Target, a rhodanese-like domain-containing protein from Clostridioides mangenotii (possibly a single domain of it): MVYKNISFQQLKEMVNSKNDILLLDVRNSNDFNMERLKNSVNIPLQYLYCDLGMIESYKNKKVIIYCYHGYRSVTACCILYDLGFKYLYNLKNGIEGEI

Starting binder, a nanobody (VHH): EVQLVESGGGVVQPGGSLRLSCAASGFNFRSTSLYWYRQAAGIERELIARIGPSGTTDYVDSVKGRFTISRDNSENTMYLQMNSLRAEDTGLYYCAKLRRRSGPSDPMIWGQGTLVTVSS

Here is the predicted structure of the unmutated complex.
């Protein structure tokens, strides 16, 4: 399985744990700058291959990926899986209506 | 030049079956993960199935047990067998692969799509 879908409530529970978790926003930078989840890192989907070095240390750690509607983030999960990331979580339905 | 050409779409009654094909060229097919996506009107493309180079498969919950992804490395062709079709399966079906090049561009290479309409 490439990734596991999670709800917004599950995301909140995971980020409130004491584990080192990457919260990755794959929207464009303009959307990220206007509003975002707290403590998230932005790498727009089209730059994931370019900017891999920024997140490579998380290959064996939990990574939660999100976008606005939950579709682009699935593609991001597939990219990261292909690059050797092991613990991938997609925010089902994105952040629409949550922030 | 990478090419992905879908075929096999059409109109079918609920409960019916269709088999989609994706003829591929311009890359090392046998070493490449391949994907089926679908797009219903008014929403973004949705991943539905993935097949790895070794033949491992992944499906989204809404199609598990009804759809089967497969590949024929000798024919450079990926397939999607769709059974027990429902109205909500209606949409444009795309095959895709990861572009795997650096730079600002869509991370996927897409086919043109083949239309599936499930209606009574």
């Amino acid at each position: 399985m490439v990734y596991k879908n999670i709800s917004f409530q599950q995301l909140k529970e995971m980020v409130n744990s004491k584990n080192d978790i990457l919260l990755l926003d794959v929207r464009n930078s303009n959307d990220f700058n206007m509003e975002r989840l707290k403590n998230s890192v932005n790498i727009p989907l089209q730059y994931l291959y370019c900017d891999l070095g920024m997140i490579e240390s998380y290959k064996n750690k939990k990574v939660i990926i999100y976008c606005y509607h939950g579709y682009r983030s699935v593609t991001a999960c597939c990219i990261l899986y292909d690059l050797g990331f092991k613990y991938l979580y997609n925010l089902k339905n994105g952040i629409e209506g949550e922030i | 030049e990478v090419q992905l050409v879908e075929s096999g779409g059409g109109v079918v009654q609920p409960g019916g079956s269709l088999r989609l094909s994706c003829a591929a060229s311009g890359f090392n097919f046998r070493s490449t993960s391949l994907y089926w996506y679908r797009q219903a009107a008014g929403i973004e493309r949705e991943l539905i199935a993935r097949i790895g180079p070794s033949g491992t498969t992944d499906y989204v919950d809404s199609v598990k047990g009804r759809f089967t992804i497969s590949r024929d490395n000798s024919e450079n062709t990926m397939y999607l067998q769709m059974n027990s079709l429902r109205a909500e399966d209606t949409g444009l079906y795309y095959c895709a692969k990861l572009r795997r090049r650096s730079g600002p561009s869509d991370p996927m290479i897409w086919g043109q799509g083949t239309l599936v309409t499930v209606s009574s």

The site lay mainly on the target's helices, taking in L45 to C50 and V74 to L83, with nearby loop residues such as V2 at its edge. Residues are numbered sequentially along each chain, not by an antibody scheme, and from here on belong to the binder unless marked as the target's. Binding was never measured, and every structure and outcome described here is a computational prediction.

In the starting design, Y35 of CDR1 rested against target C78. In CDR2, R50 lay against target V2 and Y81, while D58 touched target V2 and hydrogen-bonded to the backbone of target M1. CDR3 placed L98 against target I79 and D82, R100 against target Y49, P107 against target L45 and I79, and M108 against target T75. The framework also took part: Y37 hydrogen-bonded to target T75, E44 and E46 met target Y71, and L47 met target V74.

The first design carried R50G in CDR2 and was predicted to bind far worse than the starting design. Arginine had covered target V2 and Y81, and with glycine the binder could not be placed reliably on the target. Removing the whole side chain probably cost that packing and may also have loosened the backbone. The starting sequence remained the working design.

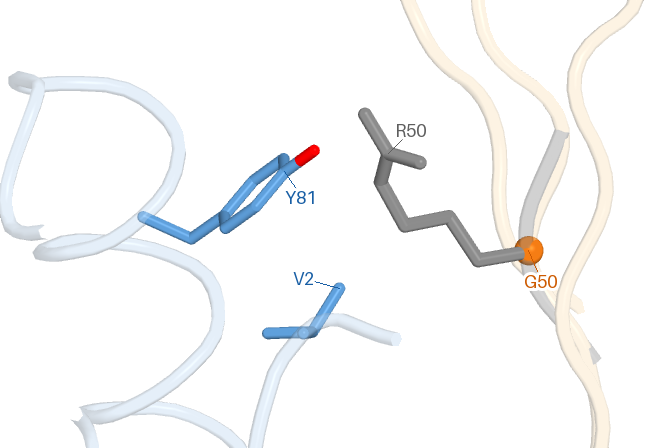
R50G overlaid on the earlier pose near target V2 and Y81, with the old side chain in gray, the new residue in orange and target residues in blue. Only one of the repeated predictions is pictured each time, with dashes for its possible hydrogen bonds; the description keeps to bonds found in a majority of the models.

D58I, also in CDR2, was predicted to be advantageous. The aspartate's hydrogen bond to target M1 gave way to isoleucine packing against target V2, Y3 and C78, a largely nonpolar patch that plausibly suited a hydrocarbon side chain better than a charged one. The binder also shifted on the target. Framework D61 gained a salt bridge with target K92, L98 reached target L83, and R99 formed a backbone hydrogen bond with target Y49, while R100 lost its packing against that tyrosine. The benefit may therefore have come from the new pose as well as the local contacts. D58I was carried forward.

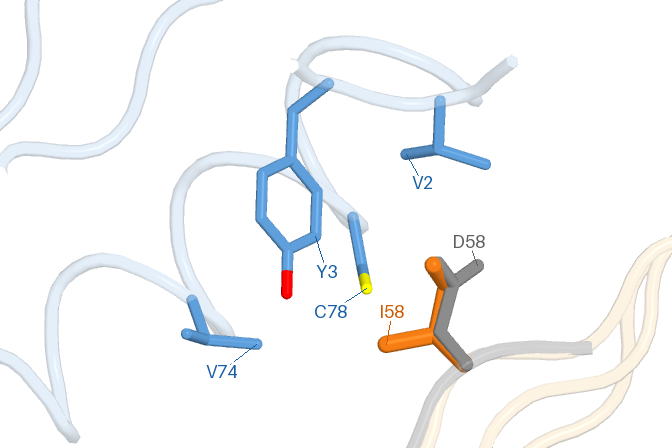
D58I with target V2, Y3, V74 and C78, the earlier binder overlaid on the new pose.

With R101T in CDR3, the binder was predicted to bind far worse than the new working design. R101 had only grazed target Y49, yet the threonine variant had no dependable pose. So slight a contact did not explain the size of the loss.

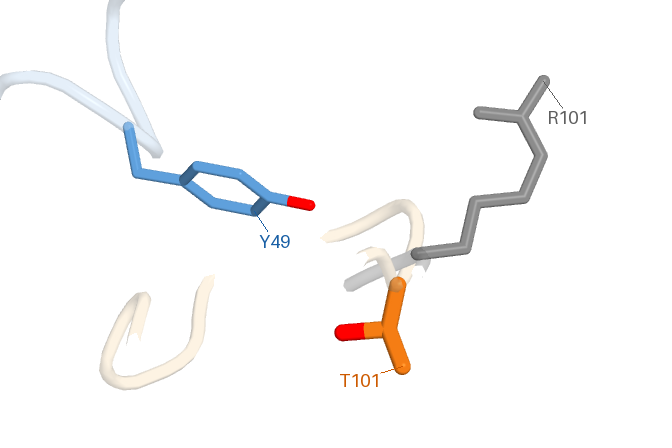
R101T beside target Y49, overlaid on the earlier pose.

Further along CDR3, P107V was predicted to be severely damaging. In the working design the proline lay against target Y49, whereas valine yielded no well-defined complex. The two are similar in size, so valine may have given up the backbone restraint of the proline ring without adding useful reach.

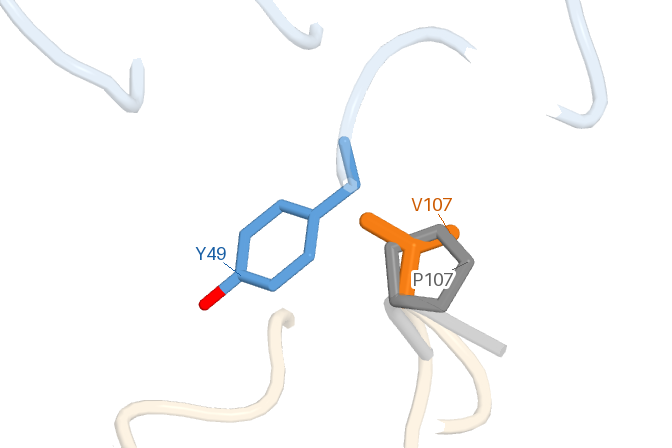
P107V beside target Y49, overlaid on the earlier pose.

The next design, L98W in CDR3, was predicted to bind much worse. Leucine had nestled against target I79 and L83, which lie about one helical turn apart, and with tryptophan the binder's position became uncertain. The broad, rigid indole was probably too large for that space.

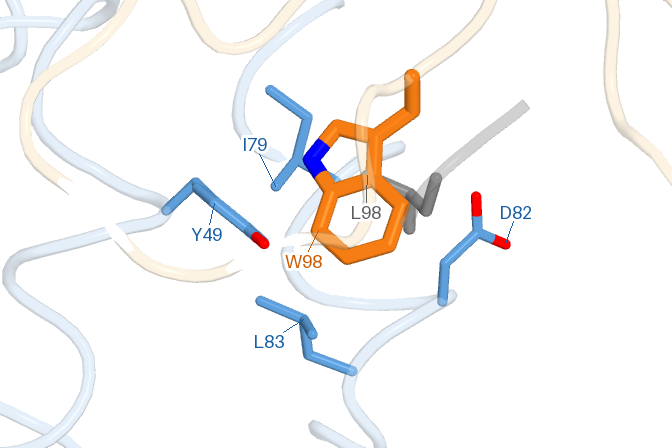
L98W among target Y49, I79, D82 and L83.

L98S, at the same position, was predicted to be highly damaging. Again no reliable pose emerged, presumably because a short polar side chain could not replace leucine against target I79 and L83. Together, the two substitutions suggested a need for both nonpolar character and moderate size.

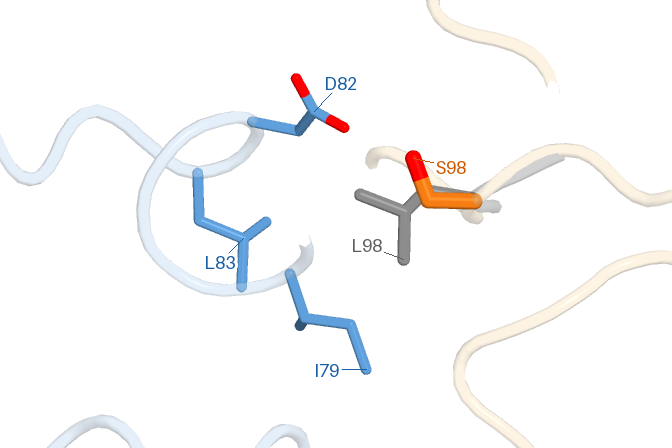
L98S with target I79, D82 and L83, overlaid on the earlier pose.

P104F in CDR3 was predicted to be tolerated, leaving binding about unchanged. Proline had only brushed target C50, and phenylalanine made similarly marginal contact with target Y49 and C50. The ring apparently found little to pack against at this edge of the interface, and the working design kept P104.

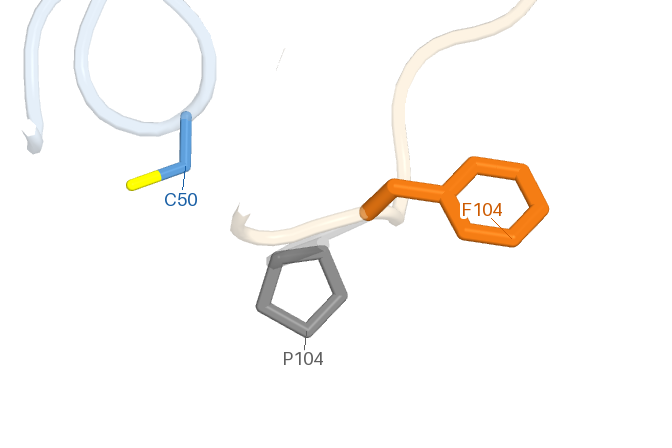
P104F near target C50.

A design with R50K in CDR2 was predicted to bind far worse. In the pose adopted after D58I, R50 lay against target C78 and formed a salt bridge with target D82. Lysine preserved the charge but gave no trustworthy placement. This suggested that the site depended on arginine's longer reach or on its flat guanidinium group, which can donate hydrogen bonds to both oxygens of a carboxylate.

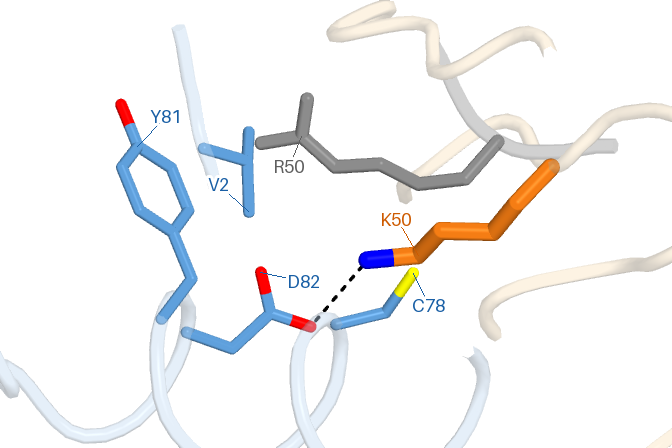
R50K among target V2, C78, Y81 and D82.

P107M in CDR3 was predicted to be strongly advantageous. Methionine kept the proline's contact with target Y49 and also reached target I79, bridging the two helical parts of the site. Its long, flexible, unbranched side chain could plausibly span a nonpolar gap that the short, branched valine could not. P107M joined D58I in the working design.

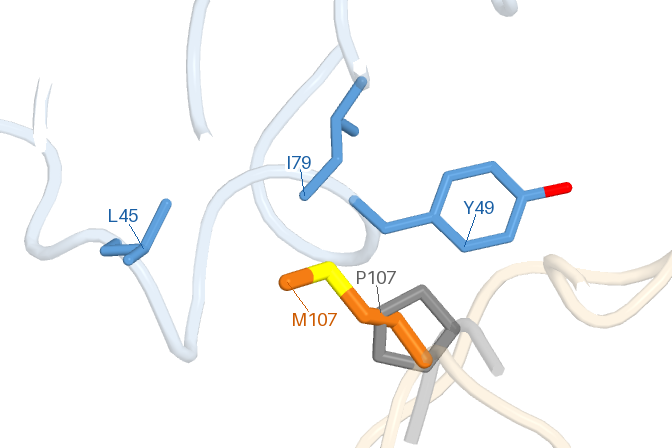
P107M with target L45, Y49 and I79.

Y35P in CDR1 and R100L in CDR3 were made together, and the design was predicted to bind much worse. By this stage Y35 hydrogen-bonded to target D82 and to the backbone of target C78, and R100 had a backbone hydrogen bond with target Y49. The double variant could not be positioned with confidence. Proline lacks the tyrosine hydroxyl and can disrupt a strand, which made it a plausible cause, but the two effects were not separated.

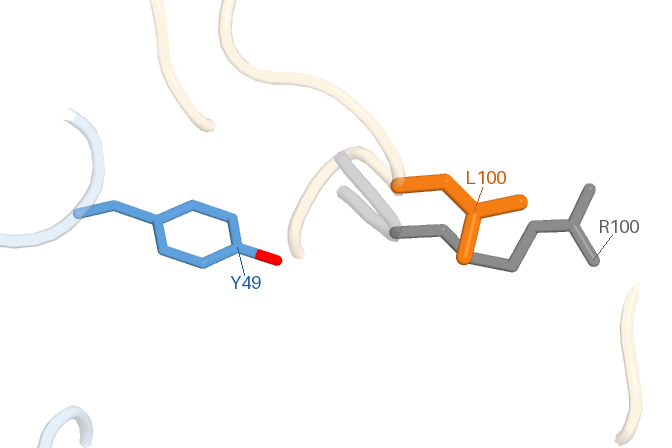
R100L beside target Y49, overlaid on the earlier pose.

The CDR3 pair R99S and R100V was predicted to be very damaging. Both arginines had formed backbone hydrogen bonds with target Y49. S99 retained its bond, but V100 was left scarcely touching the tyrosine, and S102 lost its packing there too. The pair may have altered how the loop lay along target Y49, although neither substitution could be blamed alone.

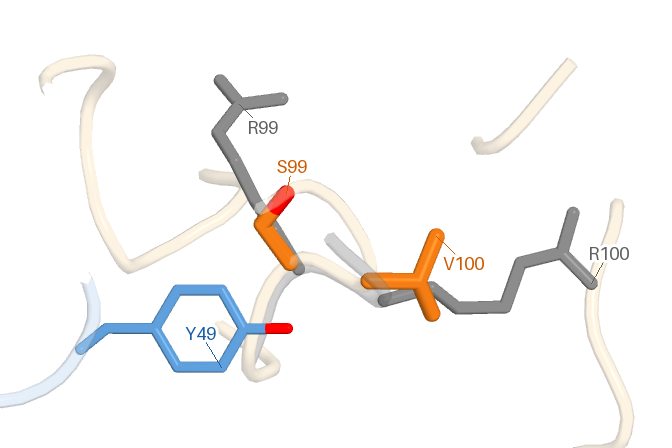
R99S and R100V beside target Y49.

With R100H alone, the design was predicted to bind about as well as the working design. Histidine preserved the backbone hydrogen bond with target Y49, consistent with an interaction that did not require the arginine side chain. The substitution was not carried forward.

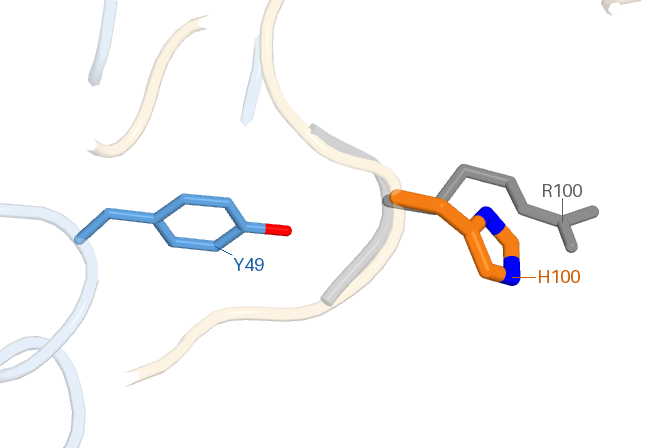
R100H beside target Y49.

A design combining S54D in CDR2 with R100S in CDR3 was predicted to bind better. Position 54 made no consistent contact with the target as either serine or aspartate, and S100 kept the same backbone hydrogen bond with target Y49. The contacts thus did not account for the gain, nor could it be assigned to one substitution. Both entered the working design, alongside D58I and P107M.

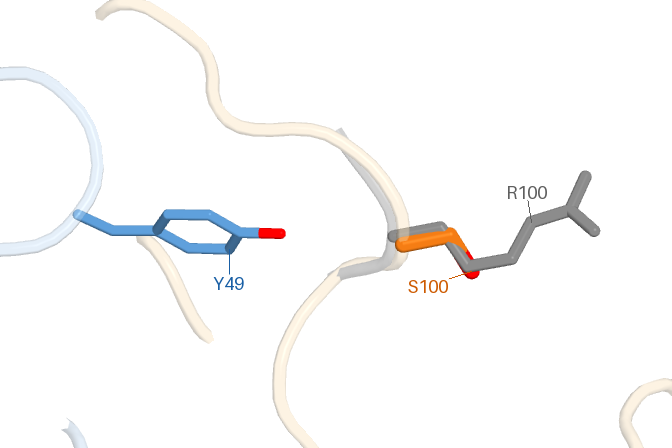
R100S beside target Y49.

S100Y and S102R, both in CDR3, were together predicted to be damaging. S100 had held target Y49 through a backbone hydrogen bond and S102 had packed against it, whereas both replacements only skimmed it. Two bulky side chains in place of serines may have kept the loop from approaching closely, though their separate shares were unknown.

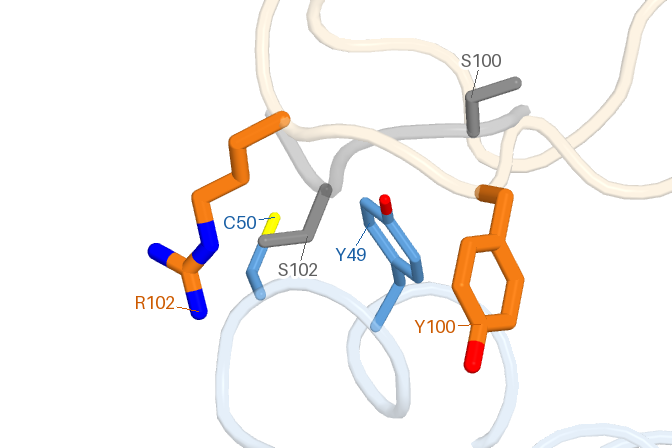
S100Y and S102R with target Y49 and C50.

The binder bearing L98Y and G103F in CDR3 was predicted to bind far worse. L98 had sat against target I79 and L83, G103 had lightly touched target C50, and the variant had no reliable pose. Crowding by an aromatic ring at position 98 would agree with the L98W result, but replacing a flexible glycine could also have distorted the loop.

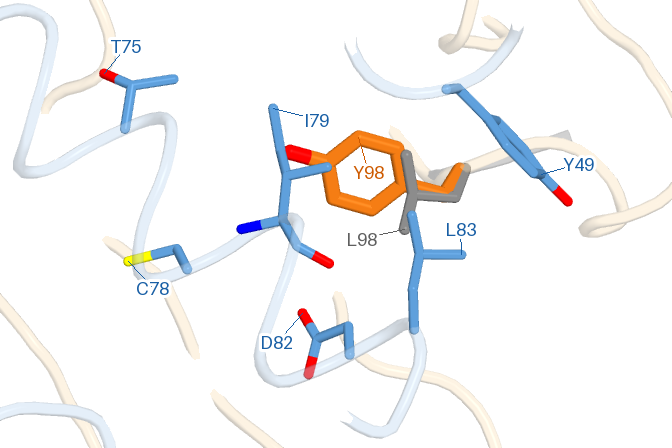
L98Y among target Y49, T75, C78, I79, D82 and L83, overlaid on the earlier pose.

In CDR2, T56W was predicted to be severely damaging. Threonine had made only glancing contact with target V2, while tryptophan lay against target M1. The contacts offered no clear reason for the loss, but the result showed that new packing, here at the very end of the target chain, need not improve a design.

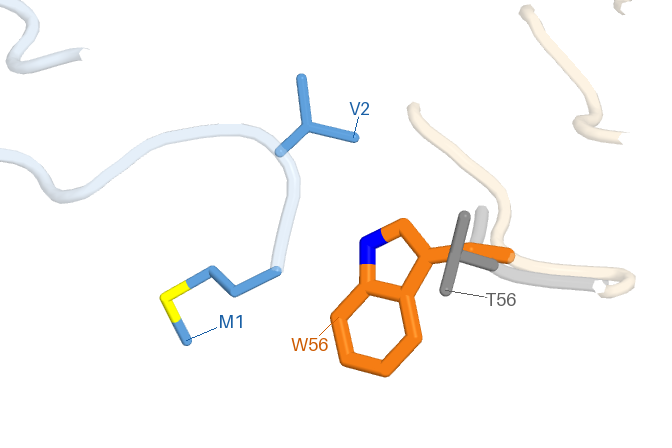
T56W with target M1 and V2.

Y35A in CDR1 combined with R50N in CDR2 gave a design predicted to bind much worse. Y35 and R50 had both engaged target C78 and D82, the tyrosine through hydrogen bonds and the arginine through packing and a salt bridge. With the shorter replacements, no convincing complex formed in the prediction. Losing both partners of target D82 was a likely cause, although the pairing hid how much each mattered.

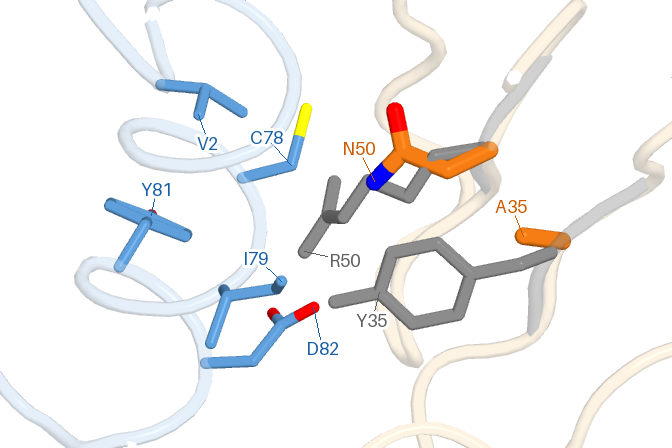
Y35A and R50N with target V2, C78, I79, Y81 and D82, overlaid on the earlier pose.

The best design overall carried S54D, D58I, R100S and P107M. It was predicted to bind far better than the starting design, and its interface was modelled with confidence.

Final sequence: EVQLVESGGGVVQPGGSLRLSCAASGFNFRSTSLYWYRQAAGIERELIARIGPDGTTIYVDSVKGRFTISRDNSENTMYLQMNSLRAEDTGLYYCAKLRSRSGPSDMMIWGQGTLVTVSS

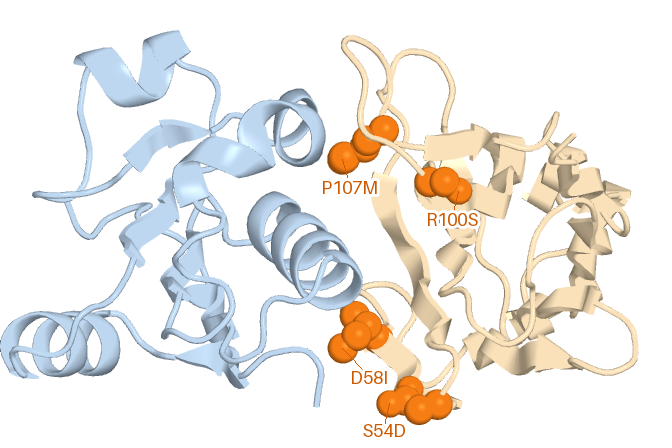
The whole final complex, with the target in pale blue, the binder in pale orange and the side chains that differ from the start as orange spheres.

Overall, the predictions favored a binder that met target D82 with polar partners and covered the surface around it with nonpolar side chains. In the final complex, S33 and Y35 hydrogen-bonded to that aspartate and R50 formed a salt bridge with it, while D61 paired with target K92. Position 50 favored arginine even over lysine. Isoleucine suited position 58, against target V2, Y3 and C78, and leucine suited position 98, against target I79 and L83. Position 107 favored the length and flexibility of methionine, which linked target Y49 and I79. M108 against target I79 and L47 against target T75 completed the packing, although they, like S33 and D61, were never varied.

Along target Y49, the predictions favored a CDR3 that kept its backbone hydrogen bonds at positions 99 and 100 and the packing of S102. Arginine, histidine and serine all supported the bond at position 100. The predictions argued against shortening R50, making L98 either much bulkier or small and polar, and placing valine at 107. Replacing Y35 or putting large residues at 102 and 103 was also disfavored, though only paired substitutions tested this. Finally, a marginal contact did not mean that a position was free to change: P104F was predicted to be tolerated, but R101T and T56W were both predicted to be highly damaging.